# Side-chain requirements of an antibody Fv directed at a Bacillota transcriptional regulator

An arginine set among other arginines on a helix was the most distinctive residue of the site studied on this transcriptional regulator from Bacillota. All structures were modelled, and the binding outcomes drawn from them are predictions, not measurements.

Target sequence: MPFARRFCSGGGNVEESHEHTHSYGPMKADLSRRLRRIEGQVRGLQKMVEEDRYCVDILVQIAAVKSALHQVGLSILESHTRGCVAEALQQRDREQEKVDELIQVLRQFTKL

Starting Fv: VH: QVQLQESGAEVMKPGASVKISCKATGYTFTDYSMEWMKQRPGGGLEYIGEIYPKNGDTYYNEKFKGKATFTADTSSNTAYMQLSSLTSEDSAVYYCARDEDVLEYWGQGTTLTVSS VL: DIELTQSPATLSVTPGDSVSLSCRASQSVGLNLHWYQQKSHEPPRLLIKYALTLESGIPSRFSGSGSGTDFTLSINSVETEDFGMYFCGQSLDSPLTFGGGTKLEIK

In silico complex, binder last:
């Protein structure tokens, strides 16, 4: 099933300025910062490989990067879930569809 | 090779503002965030926030919103932190630090003393 | 905010002793926990990154262990240059946070 077309969105496209009235504003800045830190961690991994560092040290940092990425995923999932639940409570005739879509997202995310 | 040189110690009166500088050398200034920490005498480290010089994006710890303001000058490879409305609680050592993958490079620290 | 609690607050030892310093997080940080040493009038110095990995140039008598919420910094055979403050810091979530520190002092 296509993922995106059925998603409840925690902010959607409102007809206002992107930065000040868009519900993604605070979340977008936070996500960008988290991803930038993760980018730095990946650059550190590249340096370790280039320097022929002990493979266990590389694996430790990979595990740290995975944990950081997982945290980003949980943040996105939480925001989506809160938005989806709010829409479902307001739009009772589509409640089952939104629940089914959320379950599908959860199954994909938890497969790793 | 990476070096962070902070501005000198400051003695200020309550109510004033101060601007602390952090000049970066030995790397591409715009590729990494510059982070700022506070350390009171005998106390632990507190993260104030960060600036990404490439686009000027900032993040402030809630405790320091309204107190600290970050800017960066990409022509001089210098980051700045302005502290406003100084009180004795602002007396501390302030560090800039750069994170390649962790906080590995630190400035030497700027001591701020706020007294009447 | 993720709170980091260090214990003990002070550890008095004789050079040659082996010691362990504890850092506990209020929620899991995975391996995103780092150890710093700070001597008087100096900035912090990174010792261990990602809980387990010794930073280049740091003596092998330093080691880190743990994951999630419980972390330990160990120093095998403390040398006179090792006395000072030790902080843990987490980088998983903003704001970045640090422990209150453990002072390692000569007995």
């Amino acid at each position: 099933m296509p993922f995106a077309r059925r998603f409840c969105s925690g902010g959607g496209n409102v007809e206002e300025s992107h930065e000040h009235t868009h519900s993604y504003g605070p979340m977008k800045a936070d996500l960008s910062r988290r991803l930038r830190r993760i980018e730095g961690q990946v650059r550190g991994l590249q340096k370790m490989v280039e320097e022929d560092r002990y493979c266990v040290d590389i694996l430790v940092q990979i595990a740290a990067v995975k944990s950081a990425l997982h945290q980003v995923g949980l943040s996105i999932l939480e925001s989506h879930t809160r938005g989806c639940v709010a829409e479902a409570l307001q739009q009772r005739d589509r409640e089952q569809e939104k629940v089914d879509e959320l379950i599908q997202v959860l199954r994909q995310f938890t497969k790793l | 090779q990476v070096q962070l040189q902070e501005s000198g110690a400051e003695v200020m009166k309550p109510g004033a503002s101060v601007k602390i500088s952090c000049k970066a050398t030995g790397y591409t200034f715009t590729d990494y965030s510059m982070e700022w920490m506070k350390q009171r005498p005998g106390g632990g480290l507190e993260y104030i926030g960060e600036i990404y010089p490439k686009n000027g994006d900032t993040y402030y710890n809630e405790k320091f919103k309204g107190k600290a303001t970050f800017t960066a000058d990409t022509s001089s490879n210098t980051a700045y932190m302005q502290l406003s409305s100084l009180t004795s609680e602002d007396s501390a050592v302030y560090y800039c630090a750069r994170d390649e993958d962790v906080l590995e490079y630190w400035g030497q620290g700027t001591t701020l003393t706020v007294s009447s | 905010d993720i709170e980091l609690t260090q214990s003990p607050a002070t550890l008095s030892v004789t050079p040659g002793d082996s010691v362990s310093l504890s850092c506990r997080a209020s929620q899991s940080v995975g391996l995103n926990l780092h150890w710093y040493q700070q001597k008087s009038h100096e900035p912090p110095r990174l010792l261990i990154k990602y809980a387990l990995t010794l930073e280049s140039g740091i003596p092998s008598r330093f080691s880190g262990s743990g994951s999630g919420t419980d972390f330990t910094l160990s120093i095998n055979s403390v040398e006179t240059e090792d006395f000072g403050m030790y902080f843990c810091g987490q980088s998983l979530d903003s704001p970045l946070t640090f422990g209150g520190g453990t002072k390692l002092e000569i007995k």

Numbering is sequential along each chain. Binder residues are marked VH or VL, and unmarked residues belong to the target. The central arginine, Arg37, lay near Arg33, Arg34 and Arg36, and the site extended through Gln41 to a helical stretch bearing Asp57, Val60, Gln61 and Ala64. Each step was compared with the baseline, the best design up to that point.

## 1. VH Y59R and VL L96Y

Here VH Y59R with VL L96Y lowered predicted binding sharply. VH Tyr59 had rested against Arg33, while VL Leu96 only grazed Arg37. The variant could not be placed reliably, so its contacts were unknown, although another arginine beside Arg33 would plausibly be repelled.

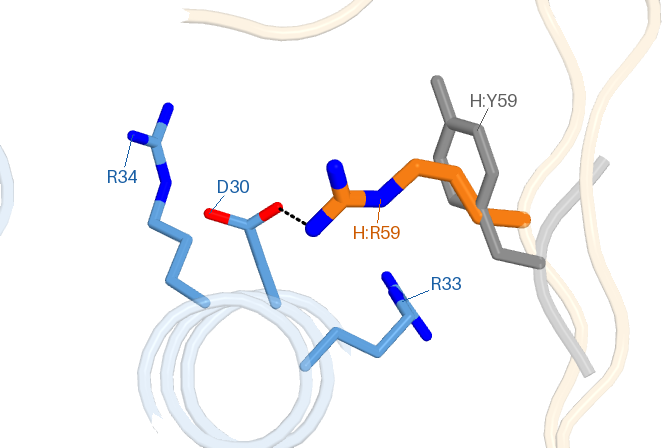
VH Y59R near Asp30, Arg33 and Arg34, with the old side chain gray, the new one orange and target residues blue. These views use one predicted model apiece and draw its polar contacts as dashes; the text goes by what most predictions agree on, which may be fewer bonds.

## 2. VH Y32Q and VL T53W

According to the model, binding after VH Y32Q with VL T53W moved far downward. VH Tyr32 had scarcely reached Arg43, whereas VL Thr53 in CDR-L2 lay against Asp57. No dependable complex emerged, and crowding by the much larger tryptophan was only one possible cause.

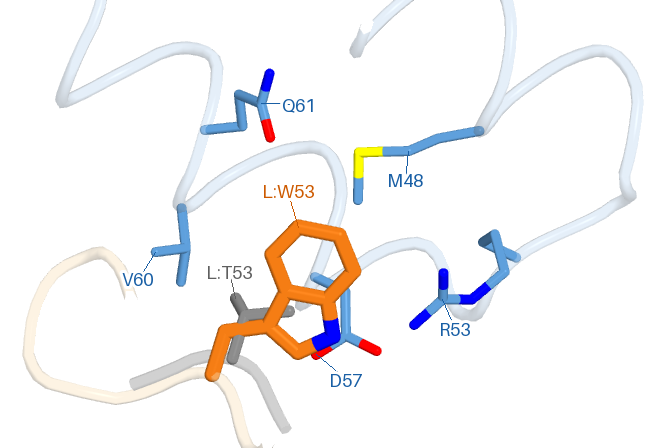
VL T53W with Arg53, Asp57 and Gln61.

## 3. VL L52I/S94K

I read VL L52I/S94K as a large loss for predicted binding. VL Leu52 had contacted Val60, and VL Ser94 had hydrogen-bonded to Arg33. The variant's placement was uncertain, but lysine among the arginines seemed a likelier liability than an exchange of aliphatic isomers.

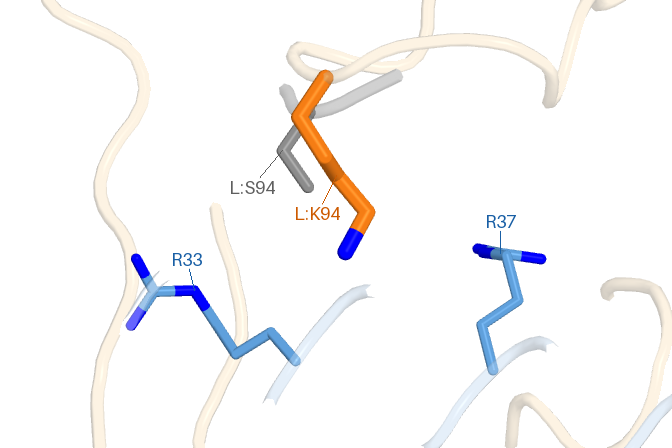
VL S94K beside Arg33 and Arg37.

## 4. VH D99T and VL D93S

Here VH D99T with VL D93S kept predicted binding about steady. VH position 99 touched Arg37 only marginally with either side chain. VL Ser93 gave up the aspartate's salt bridge to Arg34 and found no lasting replacement, suggesting that this bridge was dispensable. The starting design remained the baseline.

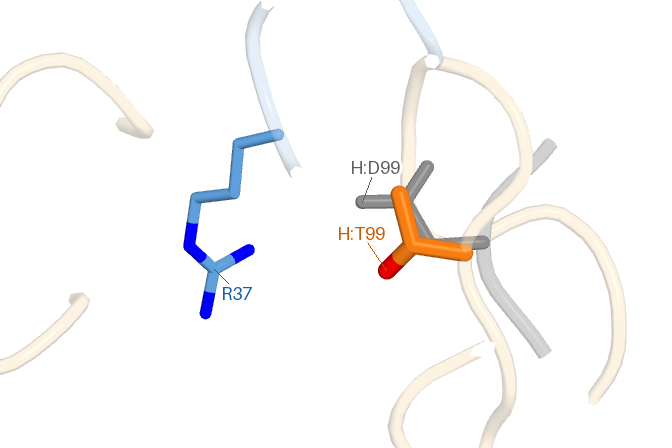
VH D99T next to Arg37.

## 5. VL L31Y/S94D

In the model, binding after VL L31Y/S94D moved upward. In CDR-L1, VL Tyr31 settled against Val60 and Ala63, which the leucine had merely brushed. In CDR-L3, VL Asp94 replaced a hydrogen bond to Arg33 with salt bridges to Arg33 and Arg37, apparently outweighing the nearby negative charge of Asp30. Elsewhere, VL Thr53 gained a hydrogen bond to Asp57 and VL Leu92 lost contact with Ala68. Either substitution could have supplied the gain, and both entered the baseline.

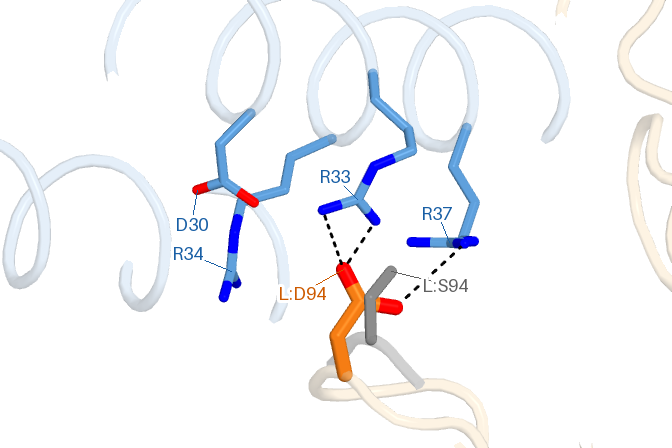
VL S94D among Asp30, Arg33, Arg34 and Arg37.

## 6. VH Y32F and VL D93E

I regard VH Y32F with VL D93E as essentially neutral for predicted binding. Removing the hydroxyl at VH position 32 left its faint contact with Arg43 intact. VL Glu93 kept the negative charge but lost the bridge to Arg34 and only skimmed Gln71. Neither substitution was retained.

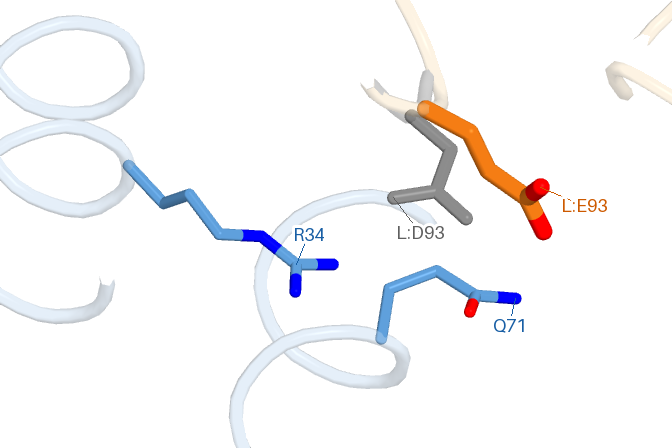
VL D93E with Arg34 and Gln71.

## 7. VL N32E/T53K

Here VL N32E/T53K lowered predicted binding greatly. VL Asn32 had hydrogen-bonded to Gln41 and to the backbone of Ala64, against which it also rested, while VL Thr53 had bonded to Asp57. No credible arrangement was obtained. Glutamate lacks the amide's hydrogen-bond donor, and lysine, despite complementing Asp57, may have been too long or too near Arg53.

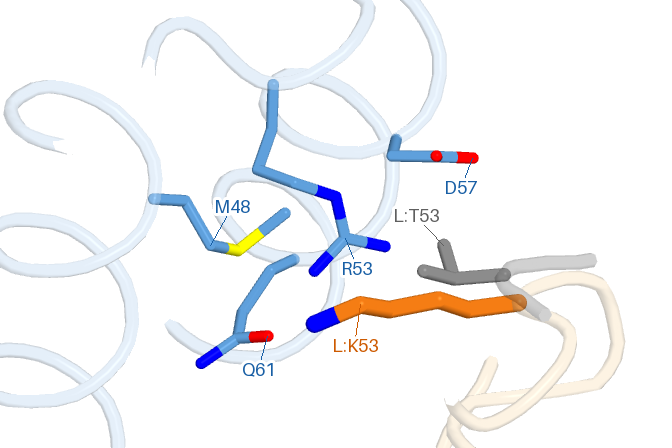
VL T53K with Arg53, Asp57 and Gln61.

## 8. VL N32S/Y50L

Modelled binding after VL N32S/Y50L moved steeply downward. The shorter VL Ser32 held none of the asparagine's contacts. VL Leu50 still lay against Gln61 and Ala64 and touched Gln41, but could not reproduce the tyrosine's hydrogen bond to that glutamine. VL Tyr31 also left Val60, and VL Thr53 lost its bond to Asp57. New VH contacts with Arg36, Gln41 and Arg43 apparently did not compensate.

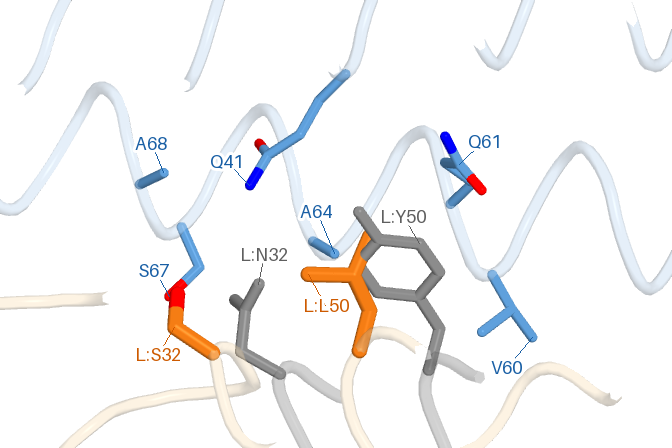
VL N32S/Y50L with Gln41, Gln61 and Ala64.

## 9. VL N32W/L52Y

I take VL N32W/L52Y to be a large loss for predicted binding. VL Trp32 covered Ala64, Ser67 and Ala68 but made neither of the asparagine's hydrogen bonds, while VL Tyr52 preserved the contact with Val60. VL Tyr31 lost both Val60 and Ala63, the bond from VL Thr53 to Asp57 disappeared, and VH Arg98 approached the similarly charged Lys47. The added bulk may have shifted the Fv from its seat.

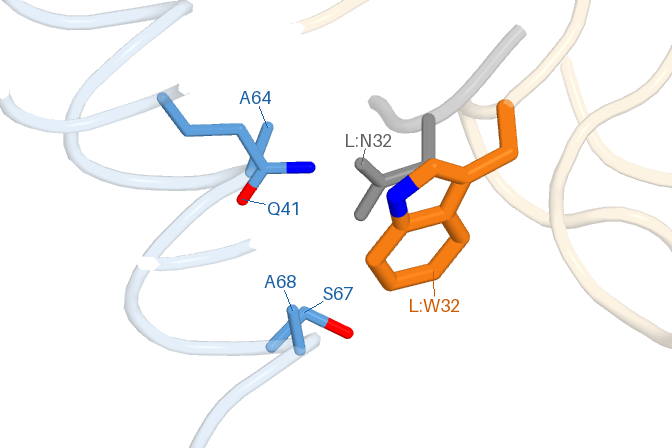
VL N32W with Gln41, Ala64, Ser67 and Ala68.

## 10. VH S33D and VL L52I

Here VH S33D with VL L52I raised predicted binding. In CDR-H1, VH Asp33 formed a salt bridge with Arg36, which the serine had hardly reached. VL Ile52 met Val60 as leucine had. VL Asp94 added a bridge to Arg34, while VH Glu50 lost one to Arg33. The new charge pairing was the likelier cause, though it was not tested alone. Both substitutions joined the baseline, and the tolerance of isoleucine cast further suspicion on the lysine in step 3.

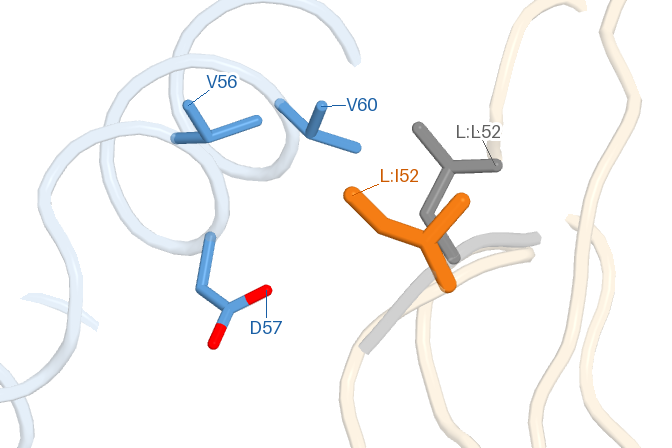
VL L52I with Val56, Asp57 and Val60.

## 11. VH Y52R and VL L96I

By the model's estimate, binding after VH Y52R with VL L96I fell markedly. VH Arg52 in CDR-H2 lay against Arg36 as the tyrosine had, but brought two positive charges together. VL Ile96, like leucine, remained at the fringe of Arg37. Repulsion was thus the simplest interpretation, even though VH Glu50 regained its bridge to Arg33.

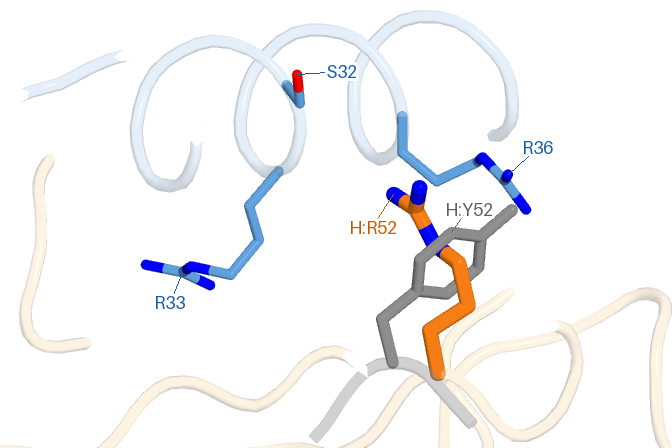
VH Y52R beside Arg33 and Arg36.

## 12. VH Y52F/D101Y

I count VH Y52F/D101Y as a loss for predicted binding, though a less severe one. VH Phe52 kept an aromatic ring against Arg36. In CDR-H3, VH Tyr101 spread across Gly40, Gln41 and Gly44 but forfeited the aspartate's hydrogen bond to Gln61. That bond or the missing hydroxyl at VH position 52 may have mattered more than the new salt bridges from VH Asp99 to Arg37 and VH Glu100 to Arg43.

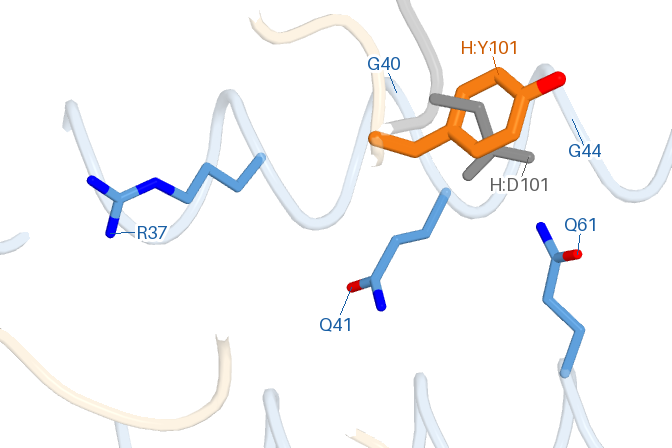
VH D101Y with Gly40, Gln41, Gly44 and Gln61.

## 13. VL S91G/D93E

Here VL S91G/D93E left predicted binding roughly unchanged. VL Ser91 had lightly touched Arg37 and Gln41, and glycine kept only the former contact. VL Glu93 again exchanged the Arg34 bridge for a glancing contact with Gln71, perhaps at little cost because VL Asp94 also served that arginine. The baseline stood.

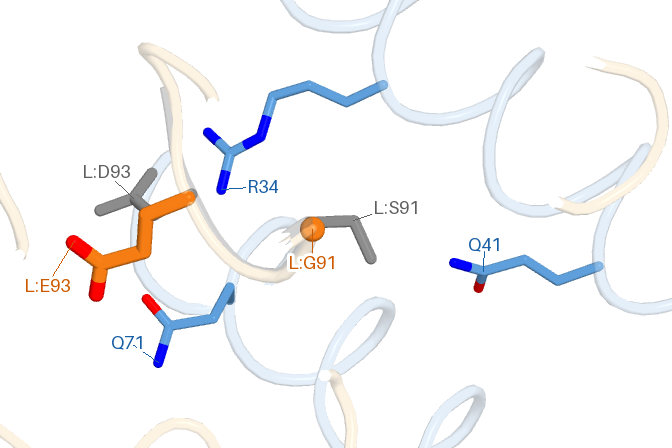
VL S91G/D93E with Arg34, Gln41 and Gln71.

## 14. VH E35W and VL I52R

Computed binding after VH E35W with VL I52R moved neither clearly up nor down. VH Glu35, initially bridged to Arg37, by now scarcely met it, whereas tryptophan lay against it. VL Arg52 kept Val60, added Val56 and formed a salt bridge with Asp57. VH Tyr47 gained a hydrogen bond to Arg37, but VL Thr53 lost its bond to Asp57. The contacts did not explain the absence of a net gain, and the pair was not kept.

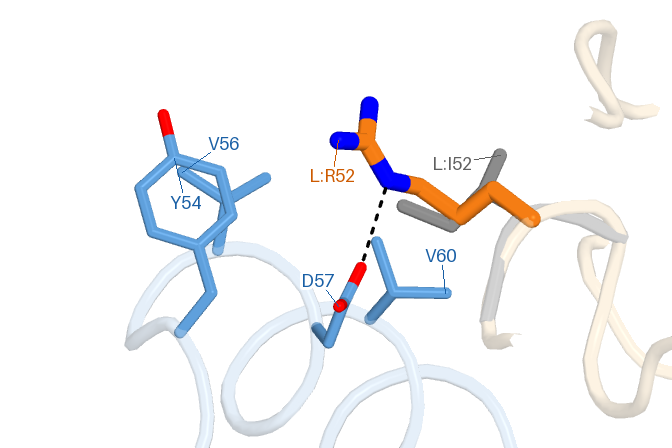
VL I52R with Val56, Asp57 and Val60.

## 15. VL Y50R/L92F

I see VL Y50R/L92F as a large loss for predicted binding. VL Arg50 stayed against Gln61 and Ala64 and hydrogen-bonded to Gln61, but abandoned Gln41. VL Phe92 retained Gln71 and lost Ser67. VL Asn32 also came away from Ala64, and VH Asp101 from Gly44. As in step 8, weakening this polar core offered a plausible explanation.

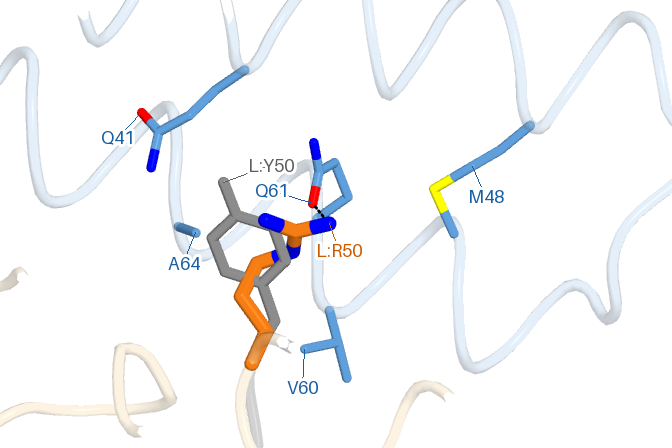
VL Y50R with Gln41, Gln61 and Ala64.

## The final design and the preferences of the target

The best design came from step 10 and carried VH S33D and VL L31Y/L52I/S94D. It was predicted to bind far better than the starting Fv, with moderate confidence in the modelled interface.

Final Fv: VH: QVQLQESGAEVMKPGASVKISCKATGYTFTDYDMEWMKQRPGGGLEYIGEIYPKNGDTYYNEKFKGKATFTADTSSNTAYMQLSSLTSEDSAVYYCARDEDVLEYWGQGTTLTVSS VL: DIELTQSPATLSVTPGDSVSLSCRASQSVGYNLHWYQQKSHEPPRLLIKYAITLESGIPSRFSGSGSGTDFTLSINSVETEDFGMYFCGQSLDDPLTFGGGTKLEIK

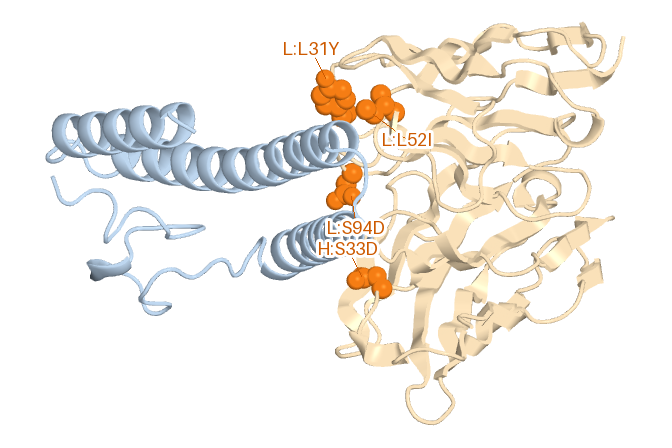
The final complex, with the target pale blue, the binder pale orange and side chains differing from the start as orange spheres.

Because substitutions were made in pairs, the preferences of individual positions remained inferences. At the arginine cluster, the predictions favored well-placed carboxylates: VH Asp33 for Arg36, VL Asp94 for Arg33, Arg34 and Arg37, and the unaltered VH Glu50 for Arg37. VH Tyr52 and VH Tyr59 supplied uncharged rings alongside. Every variant that added a positive charge at VH position 52 or 59 or VL position 94 fared much worse.

Around Gln41, Asp57, Gln61 and Ala64, the predictions favored keeping the hydrogen-bonding side chains of VL Asn32, VL Tyr50, VL Thr53 and VH Asp101. Val60 and Ala63 suited the ring of VL Tyr31, with VL Ile52 adjacent, although that position also accepted arginine. VL positions 91 and 93 and VH positions 32, 35 and 99 tolerated some change. Overall, the models favored acidic groups toward the arginines and nonpolar cover over Val60, and disfavored trading the central hydrogen bonds for bulk.